# Mutating a nanobody against a ribonuclease P protein

The target was the protein component of ribonuclease P from Proteinivorax, and the binder was a 113-residue nanobody. All structures here were modeled, so every effect on binding should be read as a prediction rather than a measurement.

Target sequence: MANFLPLKKDSEFRHIYKVGFSKATKHLVVYCIKNDDNNRLPRIGFVASKKIGNAVVRNRYRRLMKEALKTVNEFSGYDLIVLARPRIVKADFKTICKDVNFLLKRQNIFR

Starting nanobody: QVQLVESGGGLVQPGRSLRLSCAASGYILEFDQTAWYRQAPGKQRELVASIAPDGIIIYADSVKGRFTISRDNGKNTVYLQMNSLKPEDTAVYYCNVPTGNYWGQGTQVTVSS

A model of the two together, with the target as the first chain:
């Protein structure tokens, strides 16, 4: 099960948006950047657009994406932004887990 | 099919303003990051500004304080307000969605007396 820490600063988000690679499914987008430090936990930001719903709904889907990311294999050397797209409200937790795992594999984050 | 269409470029005198627009079809700009790039003759394409769905904004140092990026989600359009234009801002300006690597055709901005 993957362990990680949150992104805290706006500058961390801006850096990943600026130079990170991204891939998407219809439910979510994953941005990634190499941090090249296999000795520290990955730092992850979870984002939900206002189109998802009100603040309660957005918080719910940020939490679901966080729980989904915990279910994948451990990884190191990368920091991520996981961005919910509005269609995520039509996906169950199993589908969100599948999408997260798929996008990390496509980005060669797992071996 | 994703299309990005830029408009609003032109010839202006130094110190004047222009507003560029990027209208999207086949893609909802609110769902992901949108960026403006520019390319001057003989130079590499460079990031000018970008806006993410959560409102996080990036500017190149050369345009901070003069340019403003914004998004109108109702019109599915991203804007670049360019104030205090300088001859060095002369370039073709491109709209881009980094995920999927979608680009518009570009709009020419020329700042010259």
């Amino acid at each position: 099960m993957a362990n990680f820490l949150p992104l805290k600063k706006d500058s961390e988000f801006r850096h990943i948006y600026k130079v990170g690679f991204s891939k998407a499914t219809k439910h979510l987008v994953v941005y990634c950047i190499k941090n090249d430090d296999n000795n520290r936990l990955p730092r992850i930001g979870f984002v939900a657009s206002k189109k998802i719903g009100n603040a309660v709904v957005r918080n719910r889907y940020r939490r679901l994406m966080k729980e989904a990311l915990k279910t994948v294999n451990e990884f190191s050397g990368y920091d991520l932004i996981v961005l919910a797209r509005p269609r995520i409200v039509k996906a169950d937790f199993k589908t969100i887990c599948k999408d997260v795992n798929f996008l990390l594999k496509r980005q060669n984050i797992f071996r | 099919q994703v299309q990005l269409v830029e408009s609003g470029g032109g010839l202006v005198q130094p110190g004047r303003s222009l507003r560029l627009s990027c209208a999207a079809s086949g893609y909802i700009l609110e769902f992901d990051q949108t960026a403006w790039y520019r390319q001057a003759p003989g130079k590499q394409r460079e990031l000018v500004a970008s806006i993410a769905p959560d409102g996080i904004i990036i500017y190149a140092d050369s345009v901070k304080g003069r340019f403003t990026i914004s998004r109108d989600n109702g019109k599915n359009t991203v804007y670049l307000q360019m104030n205090s234009l300088k001859p060095e801002d002369t370039a073709v300006y491109y709209c881009n969605v980094p995920t999927g690597n979608y680009w518009g055709q570009g709009t020419q901005v020329t700042v010259s007396s």

Residues are numbered sequentially along each chain, without an antibody numbering scheme. The starting design lay across a target helix and the neighboring strands. From CDR2, A52, I56 and I58 covered the helix's F13, R14, Y17 and K18, with framework L47 also against K18. Binder D54 hydrogen-bonded to target Y17 and touched V47, while binder P53 met target L83.

In CDR1, F31 rested on target P86, D32 hydrogen-bonded to target Y31, and Q33 bonded to the backbone of target Y17. From CDR3, T99 bonded to target S22 and lay against K23. Each step mutated the best design so far, called the parent.

## Step 1: I57T+T99V

The calculation disfavored I57T+T99V, and the starting design remained the parent. Binder I57, in CDR2, had only grazed target R14, whereas T99 had hydrogen-bonded to target S22. Valine resembles threonine in shape but lacks its hydroxyl, a plausible cost. The variant could not be placed reliably, however, and the two mutations were not separated.

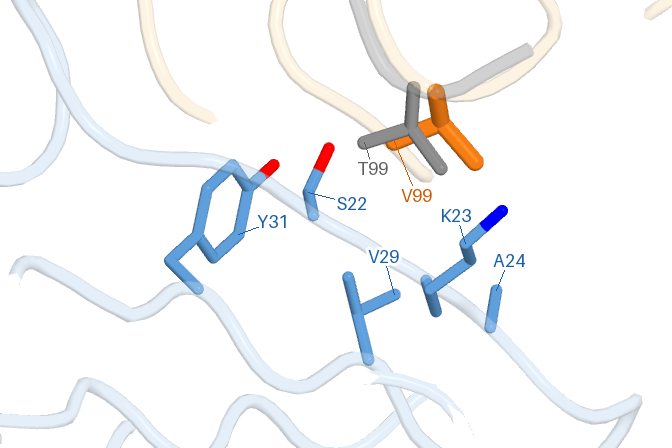
T99V beside target S22, K23 and Y31, with the old side chain gray, the new one orange and target residues blue. Dashes in these pictures mark polar contacts in a single prediction; the text counts only contacts that most of the models share.

## Step 2: F31Y+I57T

F31Y+I57T was strongly favored and became the parent. Binder F31 had touched target P86, and tyrosine kept that contact while also lying against R85. T57 brushed target R14 as lightly as isoleucine had. The added contact was at position 31, but that was not enough to credit either mutation alone.

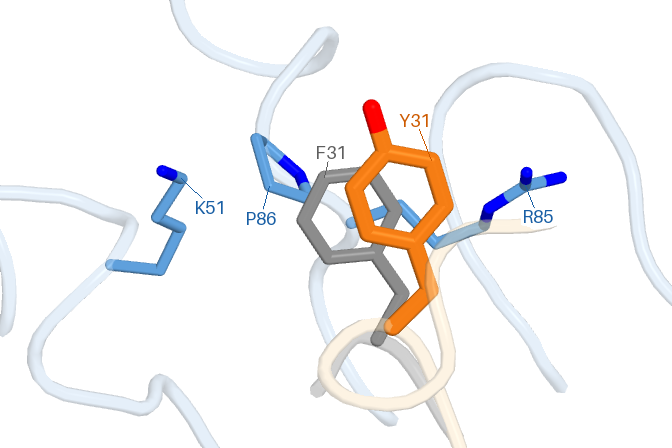
F31Y with target K51, R85 and P86.

## Step 3: Y31M

Y31M was heavily disfavored by the calculation. The binder's tyrosine had rested against target R85 and P86, whereas the methionine variant had no dependable pose. A flat, rigid ring probably suited the arginine and proline surfaces better than a flexible chain.

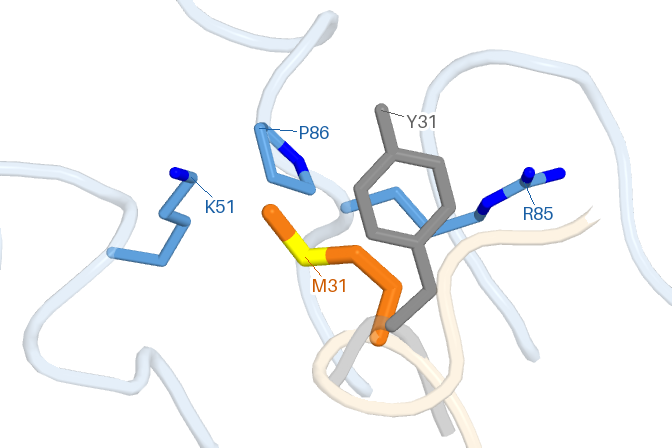
Y31M near target K51, R85 and P86, with the variant overlaid on the parent's pose.

## Step 4: Y31L+I58T

The calculation strongly disfavored Y31L+I58T. Leucine replaced the ring beside target R85 and P86, and threonine replaced an isoleucine spanning target R14, Y17 and K18. No reliable pose emerged, and either the missing ring or the smaller, more polar residue at 58 could have been responsible.

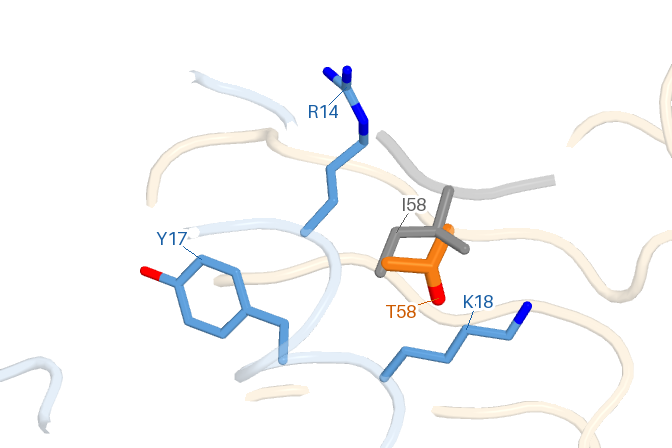
I58T with target R14, Y17 and K18.

## Step 5: E30Y+P53F

E30Y+P53F was also disfavored by a wide margin. Binder E30 had lain against target K51, and P53 against target L83. The variant's placement was uncertain. Losing a negative charge near lysine may have hurt, as may exchanging a compact, loop-stiffening proline for a bulky ring.

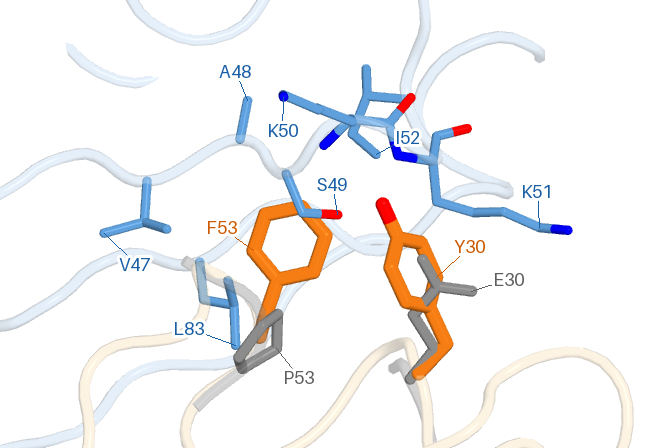
E30Y+P53F near target V47, K50, K51 and L83, with the variant overlaid on the parent's pose.

## Step 6: I28T+Y31M

I28T+Y31M was sharply disfavored. Binder position 28 had no consistent target contact with either side chain. The nanobody adopted a different pose, in which M31 lay against target A24 and T25 instead of R85 and P86, making a backbone-to-backbone hydrogen bond with A24. These new contacts evidently did not make up for the arrangement that was lost.

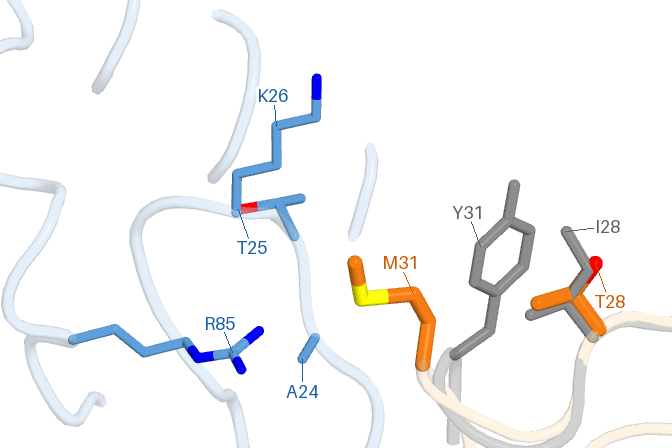
I28T+Y31M with target A24, T25, K26 and R85, the parent overlaid on the new pose.

## Step 7: T99V

On its own, T99V was strongly disfavored. The parent's threonine had hydrogen-bonded to target S22 and Y31, while valine only skimmed those residues, A24 and V29. Binder D32 also lost its bond to target Y31. A new salt bridge from D32 to target R85 and a backbone bond from Q33 to target Y31 did not compensate, suggesting that the threonine hydroxyl organized this patch.

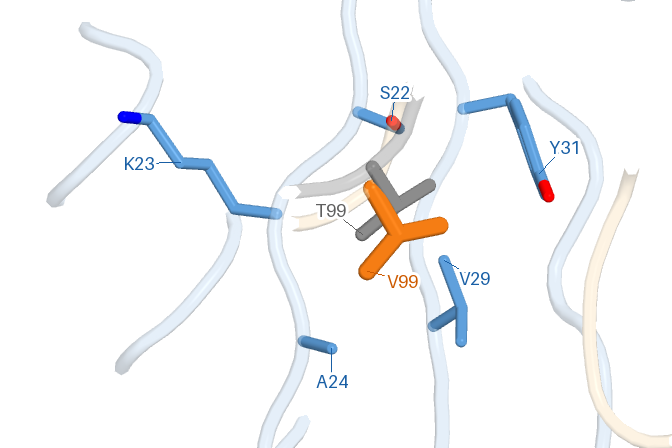
T99V with target S22, K23, A24, V29 and Y31.

## Step 8: I58L

The calculation disfavored I58L, plainly though less severely. Isoleucine had reached target R14, Y17 and K18, but leucine touched only K18, and binder L47 lost its own contact with that lysine. The two side chains are equally large, so the position of the branch probably determined the fit against the helix.

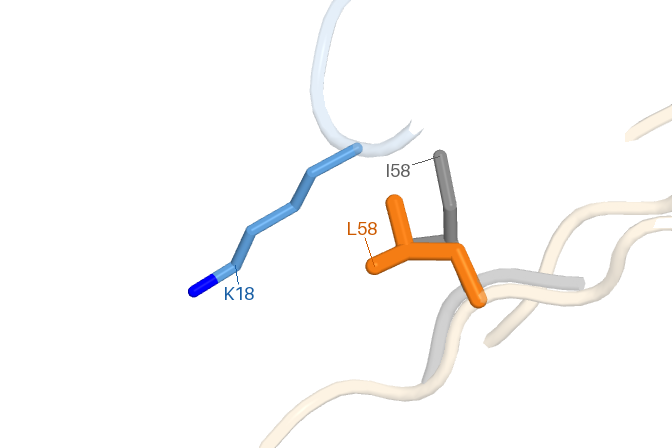
I58L beside target K18, with the parent overlaid on the new pose.

## Step 9: T99I

T99I was heavily disfavored, leaving the step 2 design as parent. Isoleucine could not supply threonine's side-chain hydrogen bonds to target S22 and Y31, and no trustworthy pose was found. As with valine, a hydrocarbon side chain appeared to be a poor partner for these hydroxyls.

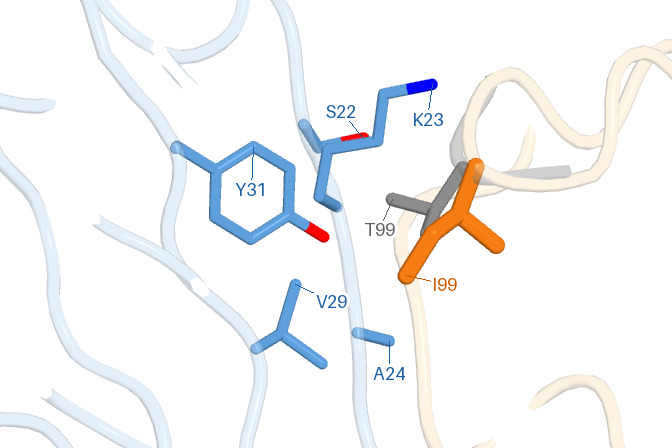
T99I with target S22, K23, A24, V29 and Y31.

## Step 10: D54P

The calculation strongly favored D54P, which was carried forward. Aspartate had hydrogen-bonded to target Y17 and touched both Y17 and V47. Proline kept only the V47 contact, but the backbone of binder P53 now bonded to Y17, and binder Y31 gained a contact with target S49.

Proline may have stiffened the CDR2 turn in a useful shape while removing a charge from beside a nonpolar valine. Giving up a side-chain hydrogen bond seemed affordable because the backbone supplied another.

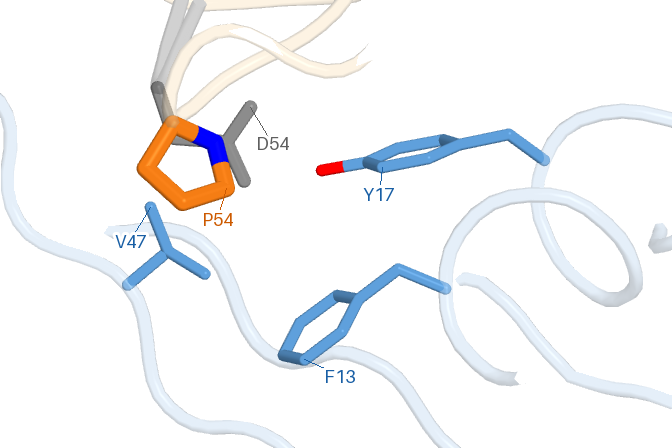
D54P with target F13, Y17 and V47.

## Step 11: T99Y

T99Y was disfavored by a large margin. In the new parent, T99 bonded to target S22 through both backbone and side chain, bonded to target Y31, and touched K23 and V29. The variant had no reliable pose. Tyrosine retains a hydroxyl, but probably held it too far out on too large a side chain.

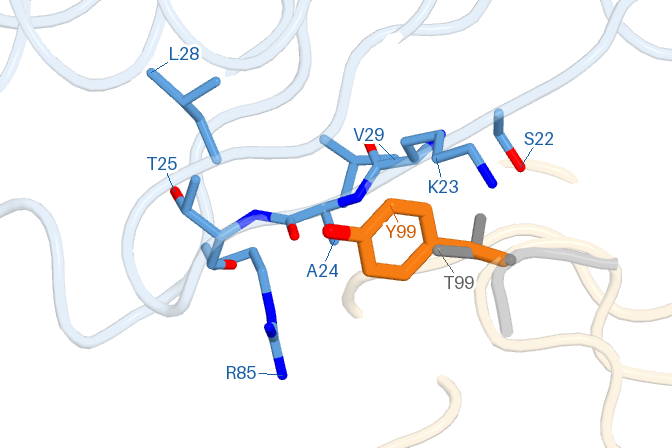
T99Y near target S22, K23, V29 and R85, with the variant overlaid on the parent's pose.

## Step 12: Y27F+D32H

The calculation came down hard against Y27F+D32H. Binder Y27 had only brushed target R85, whereas D32 had touched target V29 and hydrogen-bonded to target Y31. That made D32H the likelier cause, although the mutations were not isolated and the variant's placement was uncertain.

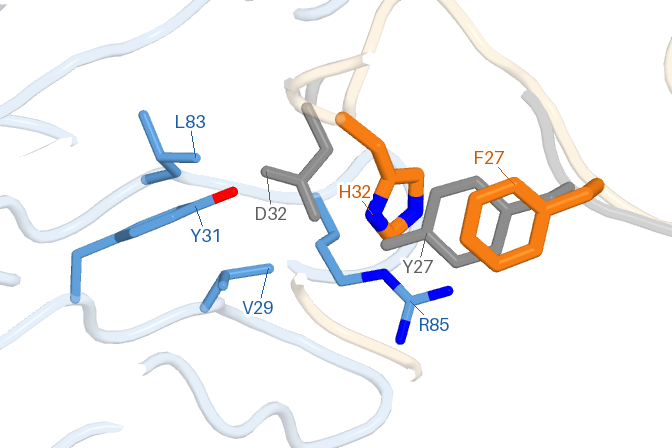
Y27F+D32H near target V29, Y31, L83 and R85, with the variant overlaid on the parent's pose.

## Step 13: P53Y

P53Y was strongly disfavored. Proline's backbone had hydrogen-bonded to target Y17, and the tyrosine variant found no dependable pose. Any residue has a backbone carbonyl, so the problem was more likely added bulk or an altered turn, consistent with the phenylalanine in step 5.

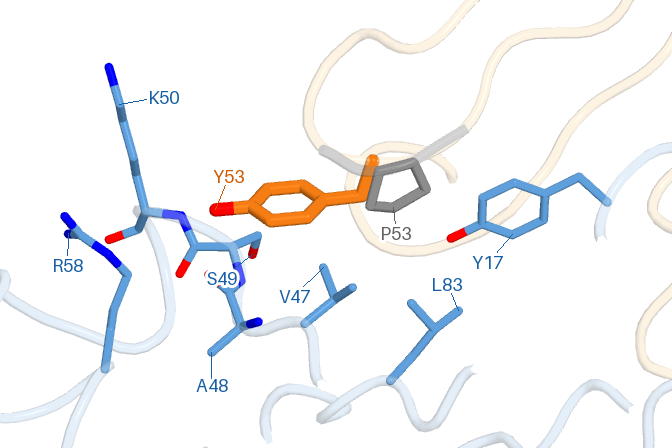
P53Y near target Y17, V47 and L83, with the variant overlaid on the parent's pose.

## Step 14: Y31R

The calculation heavily disfavored Y31R. The binder's tyrosine had touched target S49, K51 and P86. Arginine lay against R85 and P86, bringing two positive charges close together, which probably caused repulsion. Binder D32 gained a contact with target L83, but I56 lost target D10 and T99 lost target V29.

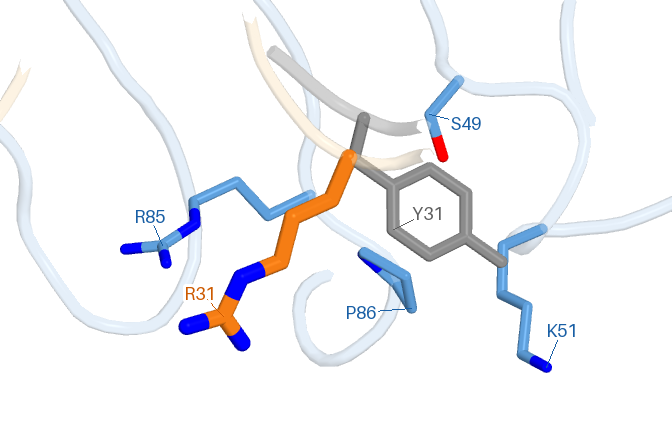
Y31R with target S49, K51, R85 and P86.

## Step 15: I28D+T99S

I28D+T99S was markedly disfavored. Binder I28 had grazed target P86, and aspartate made no lasting contact. S99 kept the backbone bond to target S22 but lost threonine's side-chain bonds and its contacts with K23 and V29. Binder D32 no longer lay against target Y31, although T57 gained a backbone bond to target R14. Threonine's methyl may help orient its hydroxyl, but I28D could have shared the blame.

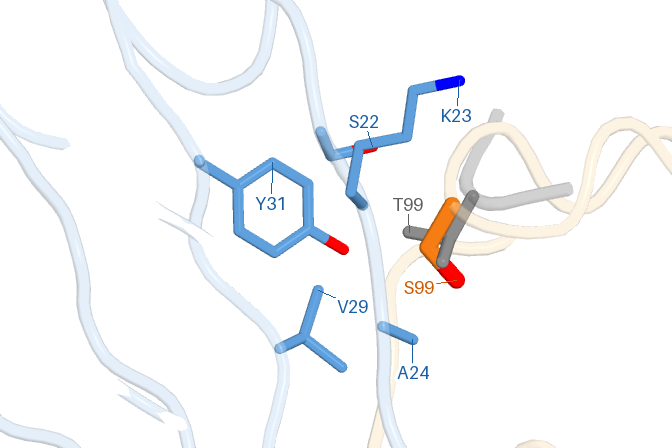
T99S with target S22, K23, A24, V29 and Y31.

## Step 16: Y31F

Y31F was clearly favored and became the parent. Tyrosine had touched target S49, K51 and P86, whereas phenylalanine settled against R85 and P86. Binder E30 gained a contact with target S49, D32 with L83, and P54 with F13.

This restored the starting residue, suggesting that the ring mattered more than its hydroxyl. The gain in step 2 may therefore have come from I57T, which its faint contact would not explain, or the preference at 31 may have changed after D54P.

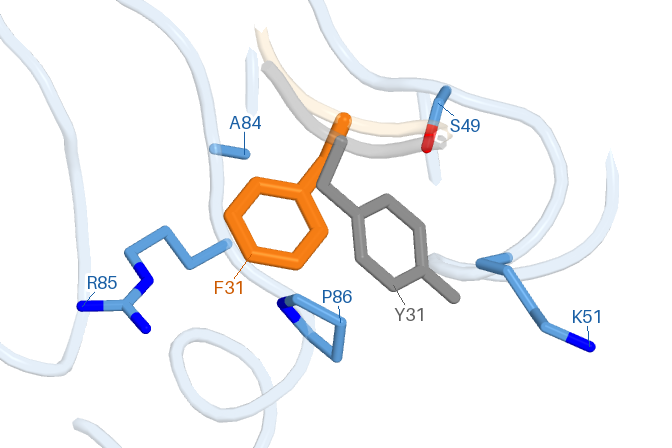
Y31F with target S49, K51, A84, R85 and P86.

## The final design

The step 16 design was the best overall. It differed from the start only by D54P+I57T, was strongly favored over it, and had a confidently predicted interface.

Final nanobody: QVQLVESGGGLVQPGRSLRLSCAASGYILEFDQTAWYRQAPGKQRELVASIAPPGITIYADSVKGRFTISRDNGKNTVYLQMNSLKPEDTAVYYCNVPTGNYWGQGTQVTVSS

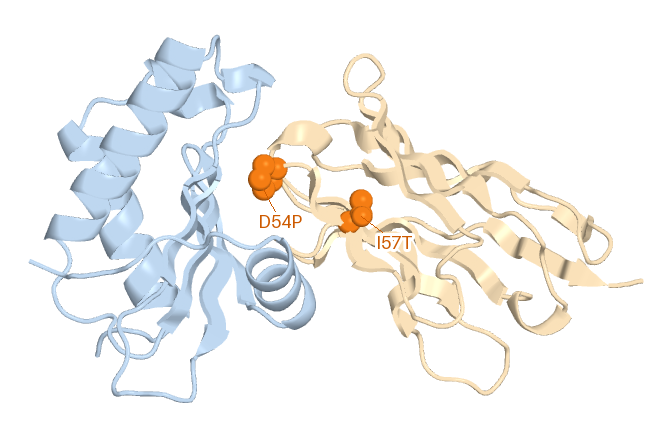
The whole final complex, with the target pale blue, the binder pale orange and the side chains that differ from the start as orange spheres.

## What the predictions favored for this target

Against the target helix around F13, R14, Y17 and K18, the predictions favored a compact, largely nonpolar CDR2. That meant prolines at binder positions 53 and 54, and isoleucine rather than leucine at 58. A52 and I56 also supported this surface but were never varied, and T57 was retained without being tested alone.

Beside target R85 and P86, binder position 31 did best with an aromatic ring, ultimately phenylalanine. Target S22 and Y31 were best served by threonine at binder position 99, apparently for both its hydroxyl and its shape. Binder D32 and Q33 also bonded to target Y31, and E30 bonded to the backbone of target K50 and K51, though none was mutated alone.

The predictions argued against aliphatic or positively charged side chains at binder position 31, bulky rings at 53, and every replacement tried for T99.